Researcher: The target is a terminase from Bacillota, possibly just one domain of it. The site is mostly helical, with a few loops.

Target sequence: MAVTKVTKAAVKRTTIRDMKSLGTYKKEYDRIIEIYAELVEQYAILNERFASEGYQYEVSTADGSTKKAPIVATLESLRKDILAYTDRLCLNPKTIDGIKIEKKKTSALAAALSGLE

Starting three-helix minibinder: SDEEFVKSLIELAKELKKLLKKGERLEMGKAVKKYAEKFADDPNVAVRFWFPVNEIIAYLVKLLQ

Modeller: All structures and binding effects here are computed estimates, untested by experiment. Each mutant is built on the best design so far and compared with it.

Researcher: What does Phe51Met/Ile57Val do in the binder's third helix?

Modeller: It outperforms the start in silico, so both mutations are kept. Met51 fills the same site as phenylalanine, against the target's Tyr43, Arg79, Ile82 and Leu83. Val57 retains target Tyr55 and adds Tyr57. Flexible methionine and compact valine may fit better, though their contributions can't be separated.

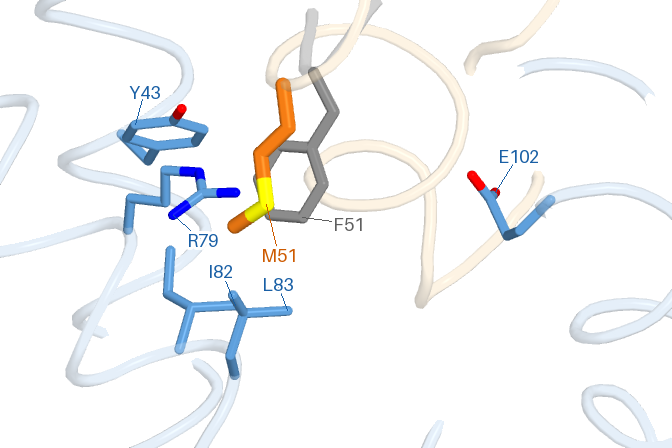
Phe51Met near target Tyr43, Arg79, Ile82 and Leu83, with the old side chain gray, the new orange and target residues blue. The close-ups each come from a single predicted structure, whose polar contacts are dashed; the text follows the consensus of the predictions, so the two can differ.

Researcher: And Phe5Trp/Val47Ala, in the first and third helices?

Modeller: Predicted binding is about the same, so neither stays. The binder shifts, position 5 gains a contact with target Ile101, and position 47 trades glancing contacts around target Ile82 for packing against Val6.

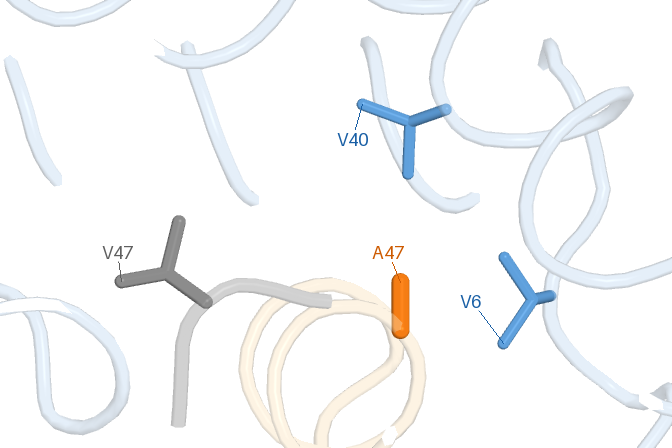
Val47Ala near target Val6 and Val40, with the old binder laid onto the new pose.

Researcher: What about Lys17Trp/Val32Leu, in the first and second helices?

Modeller: That is a large predicted loss. Trp17 still touches target Leu116 but lacks lysine's hydrogen bond to its backbone. Leu32 meets target Tyr55 as valine does, while binder Arg25 and Ala58 each lose a hydrogen bond. The missing polar contacts may explain it, but either mutation could be responsible.

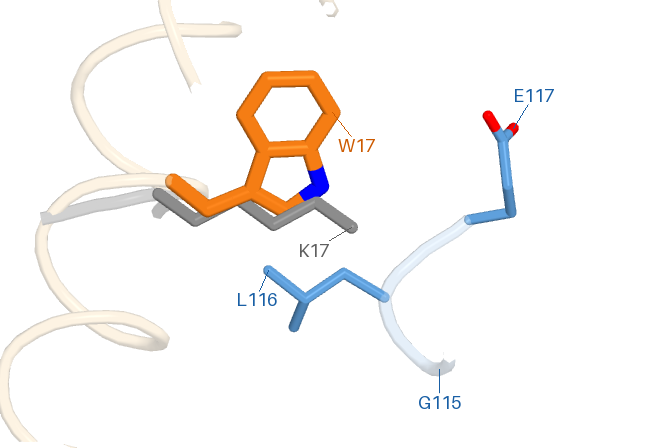
Lys17Trp beside target Gly115, Leu116 and Glu117.

Researcher: How does Ala46Ile fare in the third helix?

Modeller: It underperforms in silico. Alanine sits against target Tyr43 and Ile82, whereas isoleucine reaches Val6, Tyr43 and Ala44. Binder Trp50 loses target Tyr43 and binder Pro43 loses Thr14, suggesting that the extra bulk displaces its neighbors.

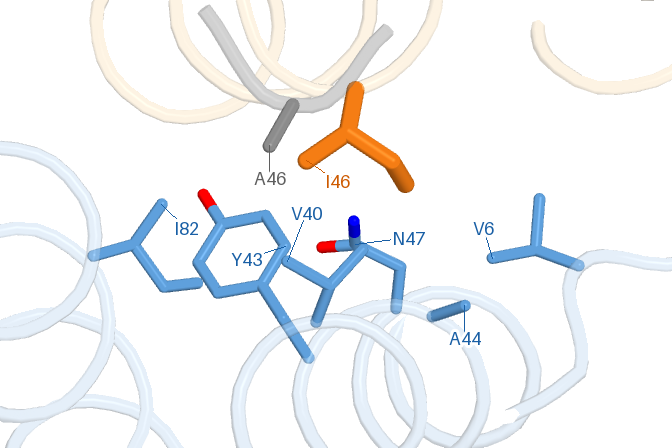
Ala46Ile among target Val6, Tyr43, Ala44 and Ile82.

Researcher: What happens with Lys33Pro/Tyr59Ile?

Modeller: The pair is predicted to destabilize the complex. In the second helix, Pro33 gives up lysine's hydrogen bond to target Ser52 and only grazes Glu48. In the third, Ile59 keeps tyrosine's contact with target Leu113. Proline's tendency to disrupt helices makes it a plausible but unproven cause.

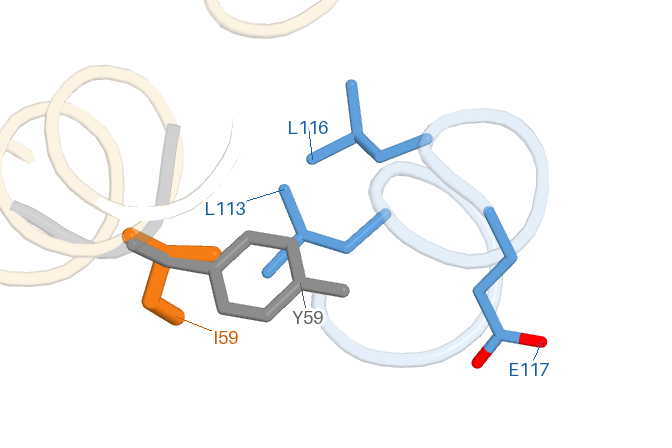
Tyr59Ile near target Leu113, Leu116 and Glu117.

Researcher: And Tyr59Glu alone?

Modeller: The prediction hardly changes, and tyrosine stays. Position 59 moves from target Leu113 to Leu109 as the pose shifts, and the binder's first helix picks up target Lys104. An aromatic ring seems dispensable here.

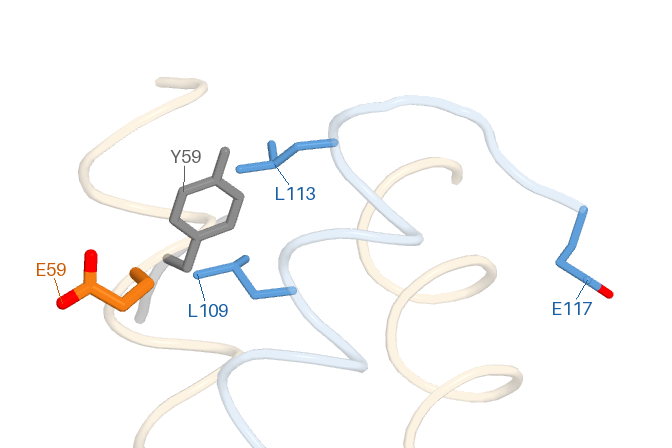
Tyr59Glu near target Leu109 and Leu113.

Researcher: What of Leu26Lys/Lys33Leu, both in the second helix?

Modeller: It gives a predicted gain and becomes the best design so far. Leu33 replaces the hydrogen bond to target Ser52 with packing against Val3, Glu48, Ala51 and Ser52. Lys26 stays beside target Glu53, where a positive charge may suit. The first helix also gains contacts with target Leu109 and Leu113. Broader packing probably helps, though neither mutation is isolated.

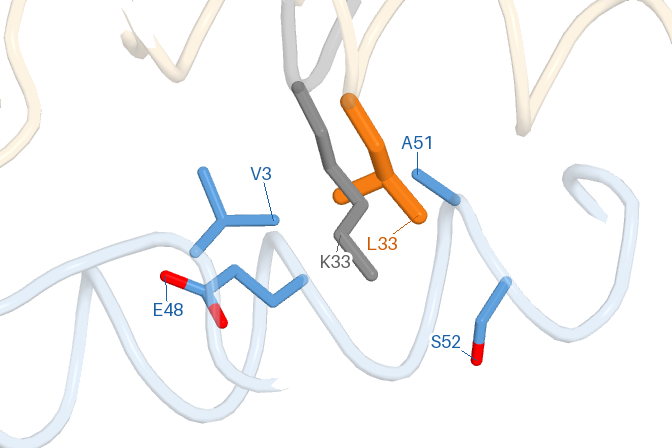
Lys33Leu against target Val3, Glu48, Ala51 and Ser52.

Researcher: Does Val6Leu/Ala40Ser change anything?

Modeller: It comes out level in silico and is set aside. In the first helix, Leu6 only brushes target Lys105, which valine packs against. Loop residue 40 keeps its hydrogen bonds to target Lys5 and Val6, which join backbone to backbone and need no particular side chain.

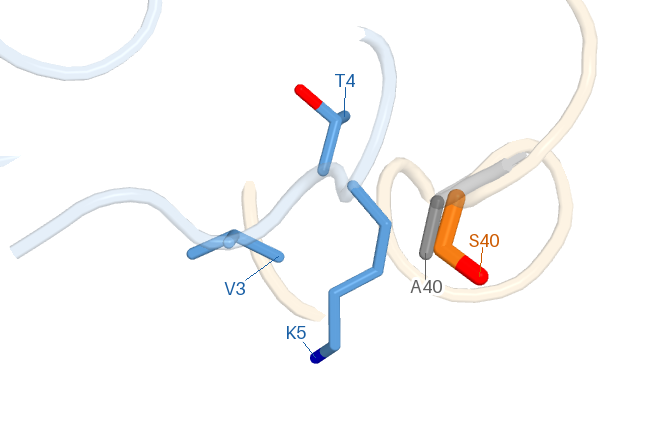
Ala40Ser beside target Val3, Thr4 and Lys5.

Researcher: What about Glu55Ser/Tyr59Phe in the third helix?

Modeller: It underperforms by a wide margin in silico. Glu55's salt bridge to target Arg79 disappears, as do Tyr59's packing on Leu113 and hydrogen bond to the Ser114 backbone. Neither replacement holds a steady contact, and the binder shifts, shedding first-helix contacts. Losing both attachments together may be the problem.

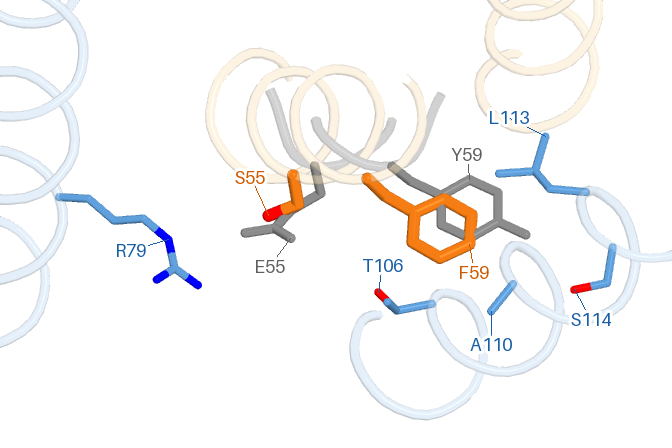
Glu55Ser/Tyr59Phe near target Arg79, Thr106, Leu113 and Ser114.

Researcher: And Glu55Lys/Leu63Ser, along the same helix?

Modeller: No real change is predicted, so it isn't kept. Lys55 exchanges the salt bridge with target Arg79 for one with Glu102, which may compensate. Ser63 loses only a faint contact with target Glu117.

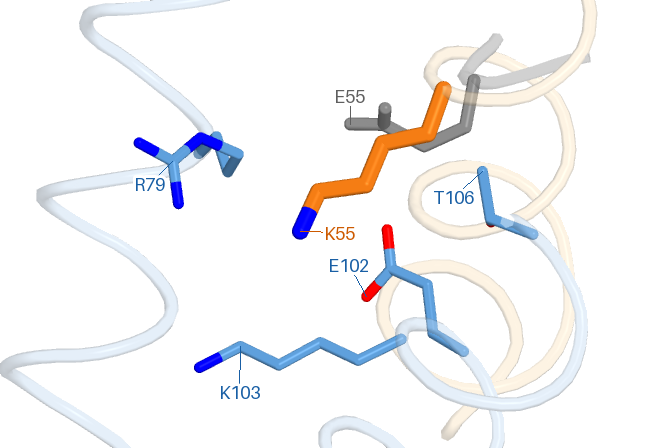
Glu55Lys near target Arg79 and Glu102.

Researcher: How about Trp50Leu/Val57Ile, also in the third helix?

Modeller: The result is a predicted loss. Tryptophan spans target Tyr43, Asn47 and Glu48, while leucine reaches only Asn47. Ile57 keeps target Tyr55 but loses Tyr57, and the pose shifts. Both positions cover less surface, so either could contribute.

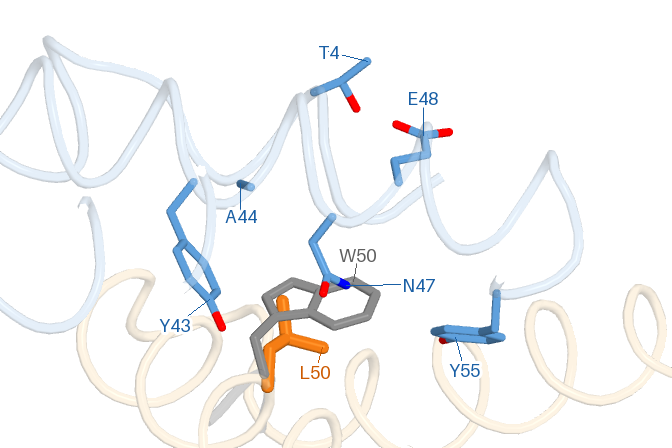
Trp50Leu beside target Tyr43, Asn47 and Glu48.

Researcher: What does Pro52Asp do?

Modeller: It is predicted to stabilize the complex and is carried forward. Proline, within the third helix, just skims target Glu102 and Thr106, whereas aspartate rests against Leu109. The pose shifts, bringing binder Phe5, Val6 and Leu9 onto target Ala108. Aspartate makes no salt bridge, so the benefit may come from removing proline and letting the helix settle.

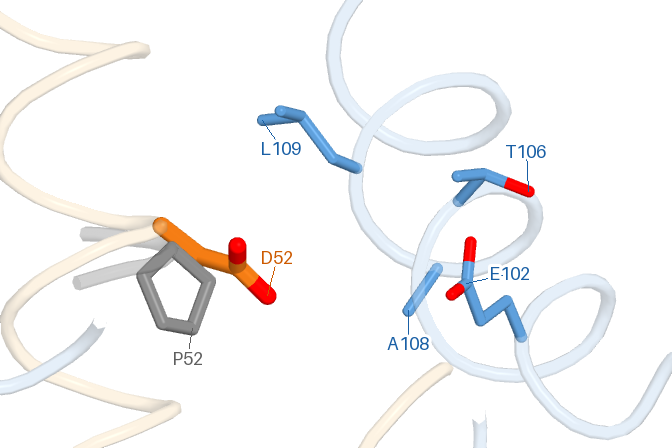
Pro52Asp near target Glu102, Thr106, Ala108 and Leu109.

Researcher: And Glu37Lys/Val61Ile, in the second and third helices?

Modeller: The two designs are comparable in silico, so nothing changes. Position 37 hardly reaches target Ala2 with either charge. Ile61 meets target Tyr57 as valine does, although binder Val57 loses that ring.

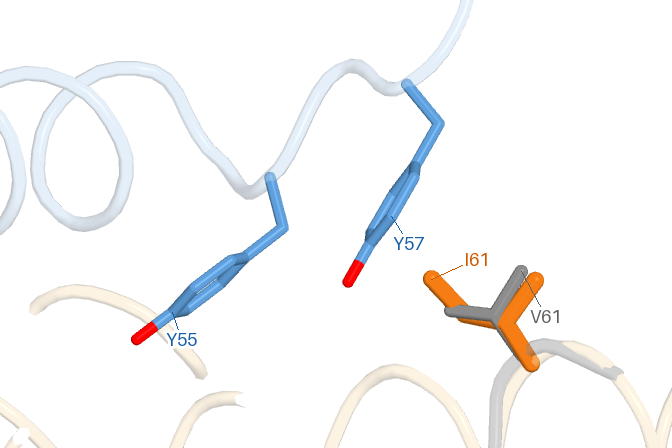
Val61Ile near target Tyr55 and Tyr57.

Researcher: What about Asp52Ser/Ala58Arg in the third helix?

Modeller: The predicted effect is neutral, and neither is adopted. Ser52 swaps contact with target Leu109 for a hydrogen bond to the Ile99 backbone. Ala58 only brushes target Tyr57, while Arg58 forms a salt bridge with Glu76, but binder Glu55 loses its bridge to Arg79.

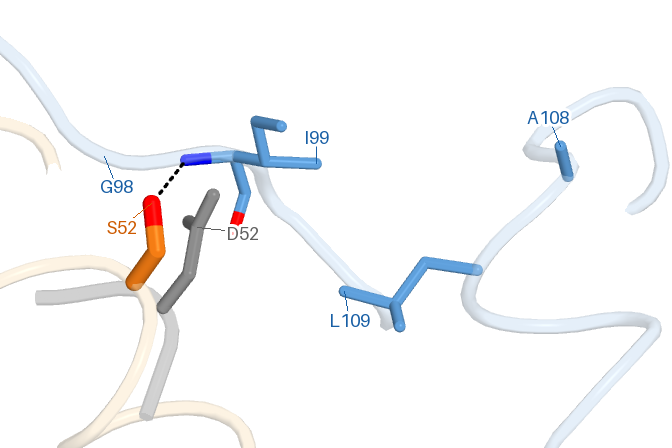
Asp52Ser near target Ile99 and Leu109.

Researcher: How does Leu9Met/Val57Trp fare?

Modeller: It is expected to destabilize the complex. Trp57 adds target Phe50 to Tyr55 and Tyr57, but Met9 gives up leucine's packing on Ala108 and Ala112, and its first-helix neighbors Phe5 and Val6 also leave Ala108. That rearrangement may outweigh the added aromatic contact, though either mutation could cause it.

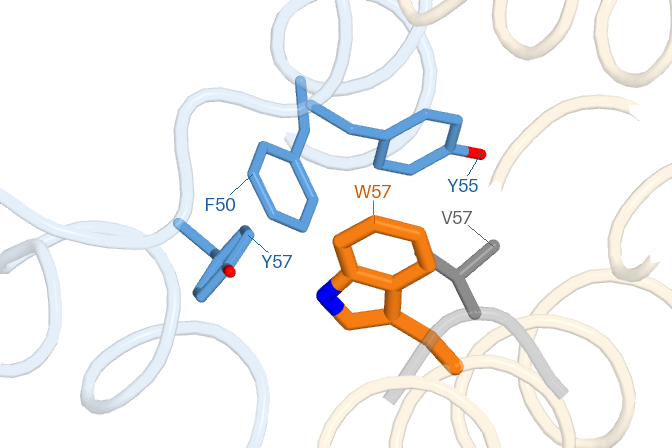
Val57Trp among target Phe50, Tyr55 and Tyr57.

Researcher: And Ala58Arg by itself?

Modeller: It brings no predicted advantage or penalty, and alanine stays. Again the salt bridge to target Glu76 appears and Glu55's bridge to Arg79 vanishes, perhaps an even trade. This also suggests that serine serves about as well as aspartate at position 52.

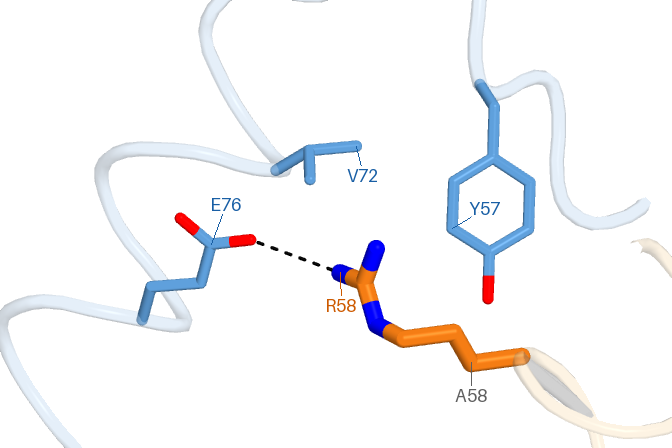
Ala58Arg near target Tyr57 and Glu76.

Researcher: What happens with Lys14Arg/Val32Ile, in the first and second helices?

Modeller: This mutant underperforms in silico. Position 14 stays at the fringe of target Gly115 and Leu116. Ile32 keeps target Tyr55 but loses Ala51, and binder Arg25 loses its hold on Gly54. Both larger residues at position 32 appear in pairs with predicted losses, hinting at limited room without proving it.

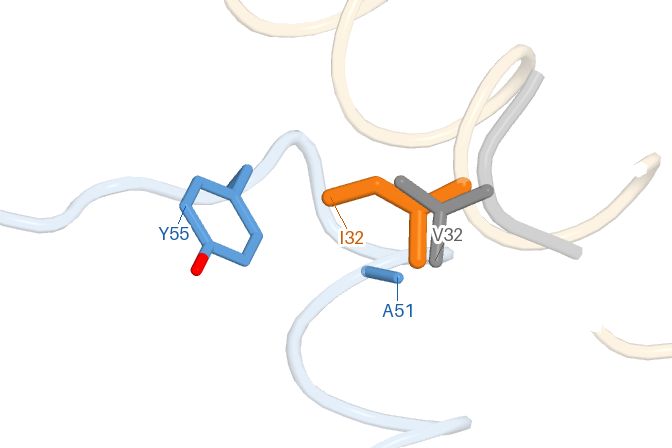
Val32Ile beside target Ala51 and Tyr55.

Researcher: And Ala13Gly/Val47Ile, in the first and third helices?

Modeller: Predicted binding is essentially unchanged, and neither is kept. Ile47 touches target Val40 just as valine does. Gly13 loses most of alanine's packing on target Ala112 and Leu116, and the contacts don't explain why that costs so little.

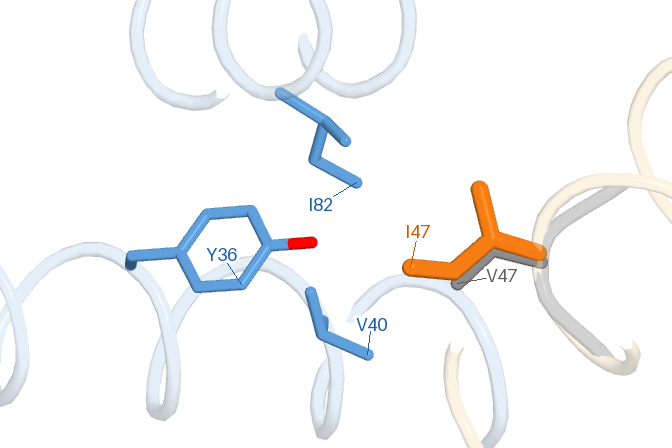
Val47Ile near target Tyr36, Val40 and Ile82.

Researcher: Which design is best overall?

Modeller: The one carrying Leu26Lys/Lys33Leu/Phe51Met/Pro52Asp/Ile57Val. It far outperforms the start in silico, with a confidently modelled interface.

Final sequence: SDEEFVKSLIELAKELKKLLKKGERKEMGKAVLKYAEKFADDPNVAVRFWMDVNEIVAYLVKLLQ

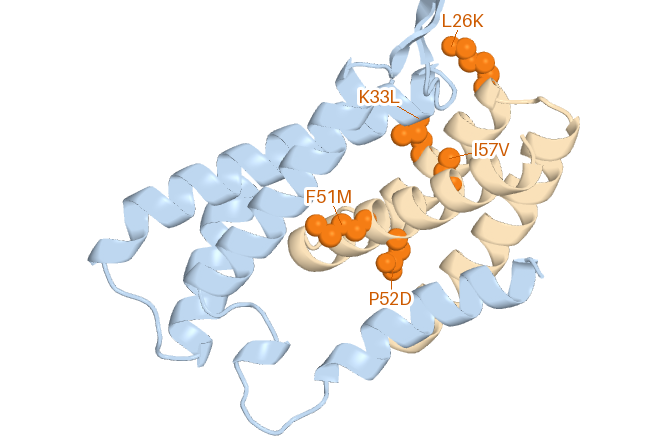
The final complex, with the target pale blue, the binder pale orange and side chains that differ from the start as orange spheres.

Researcher: So what does this target want from a binder?

Modeller: The predictions favor a third helix with broad Trp50 across target Tyr43, Asn47 and Glu48, flexible Met51 against Ile82 and Leu83, and compact Val57 on Tyr55 and Tyr57. Binder position 46 does better small, 52 suits a small polar residue, and 55 accepts either charge when it finds a partner.

In the second helix, they favor Val32 and Leu33 packing around target Ala51, with Arg25 and Lys26 hydrogen bonding to nearby backbone. In the first, nonpolar side chains such as Leu9 cover target Ala108 and Ala112, while Lys17 bonds to the Leu116 backbone. Several of these preferences rest on paired mutations and remain tentative.

The predictions argue against proline within these helices, extra bulk at 46 and possibly 32, and stripping the polar groups from 55 and 59 together. An added contact offers little when it displaces an existing one.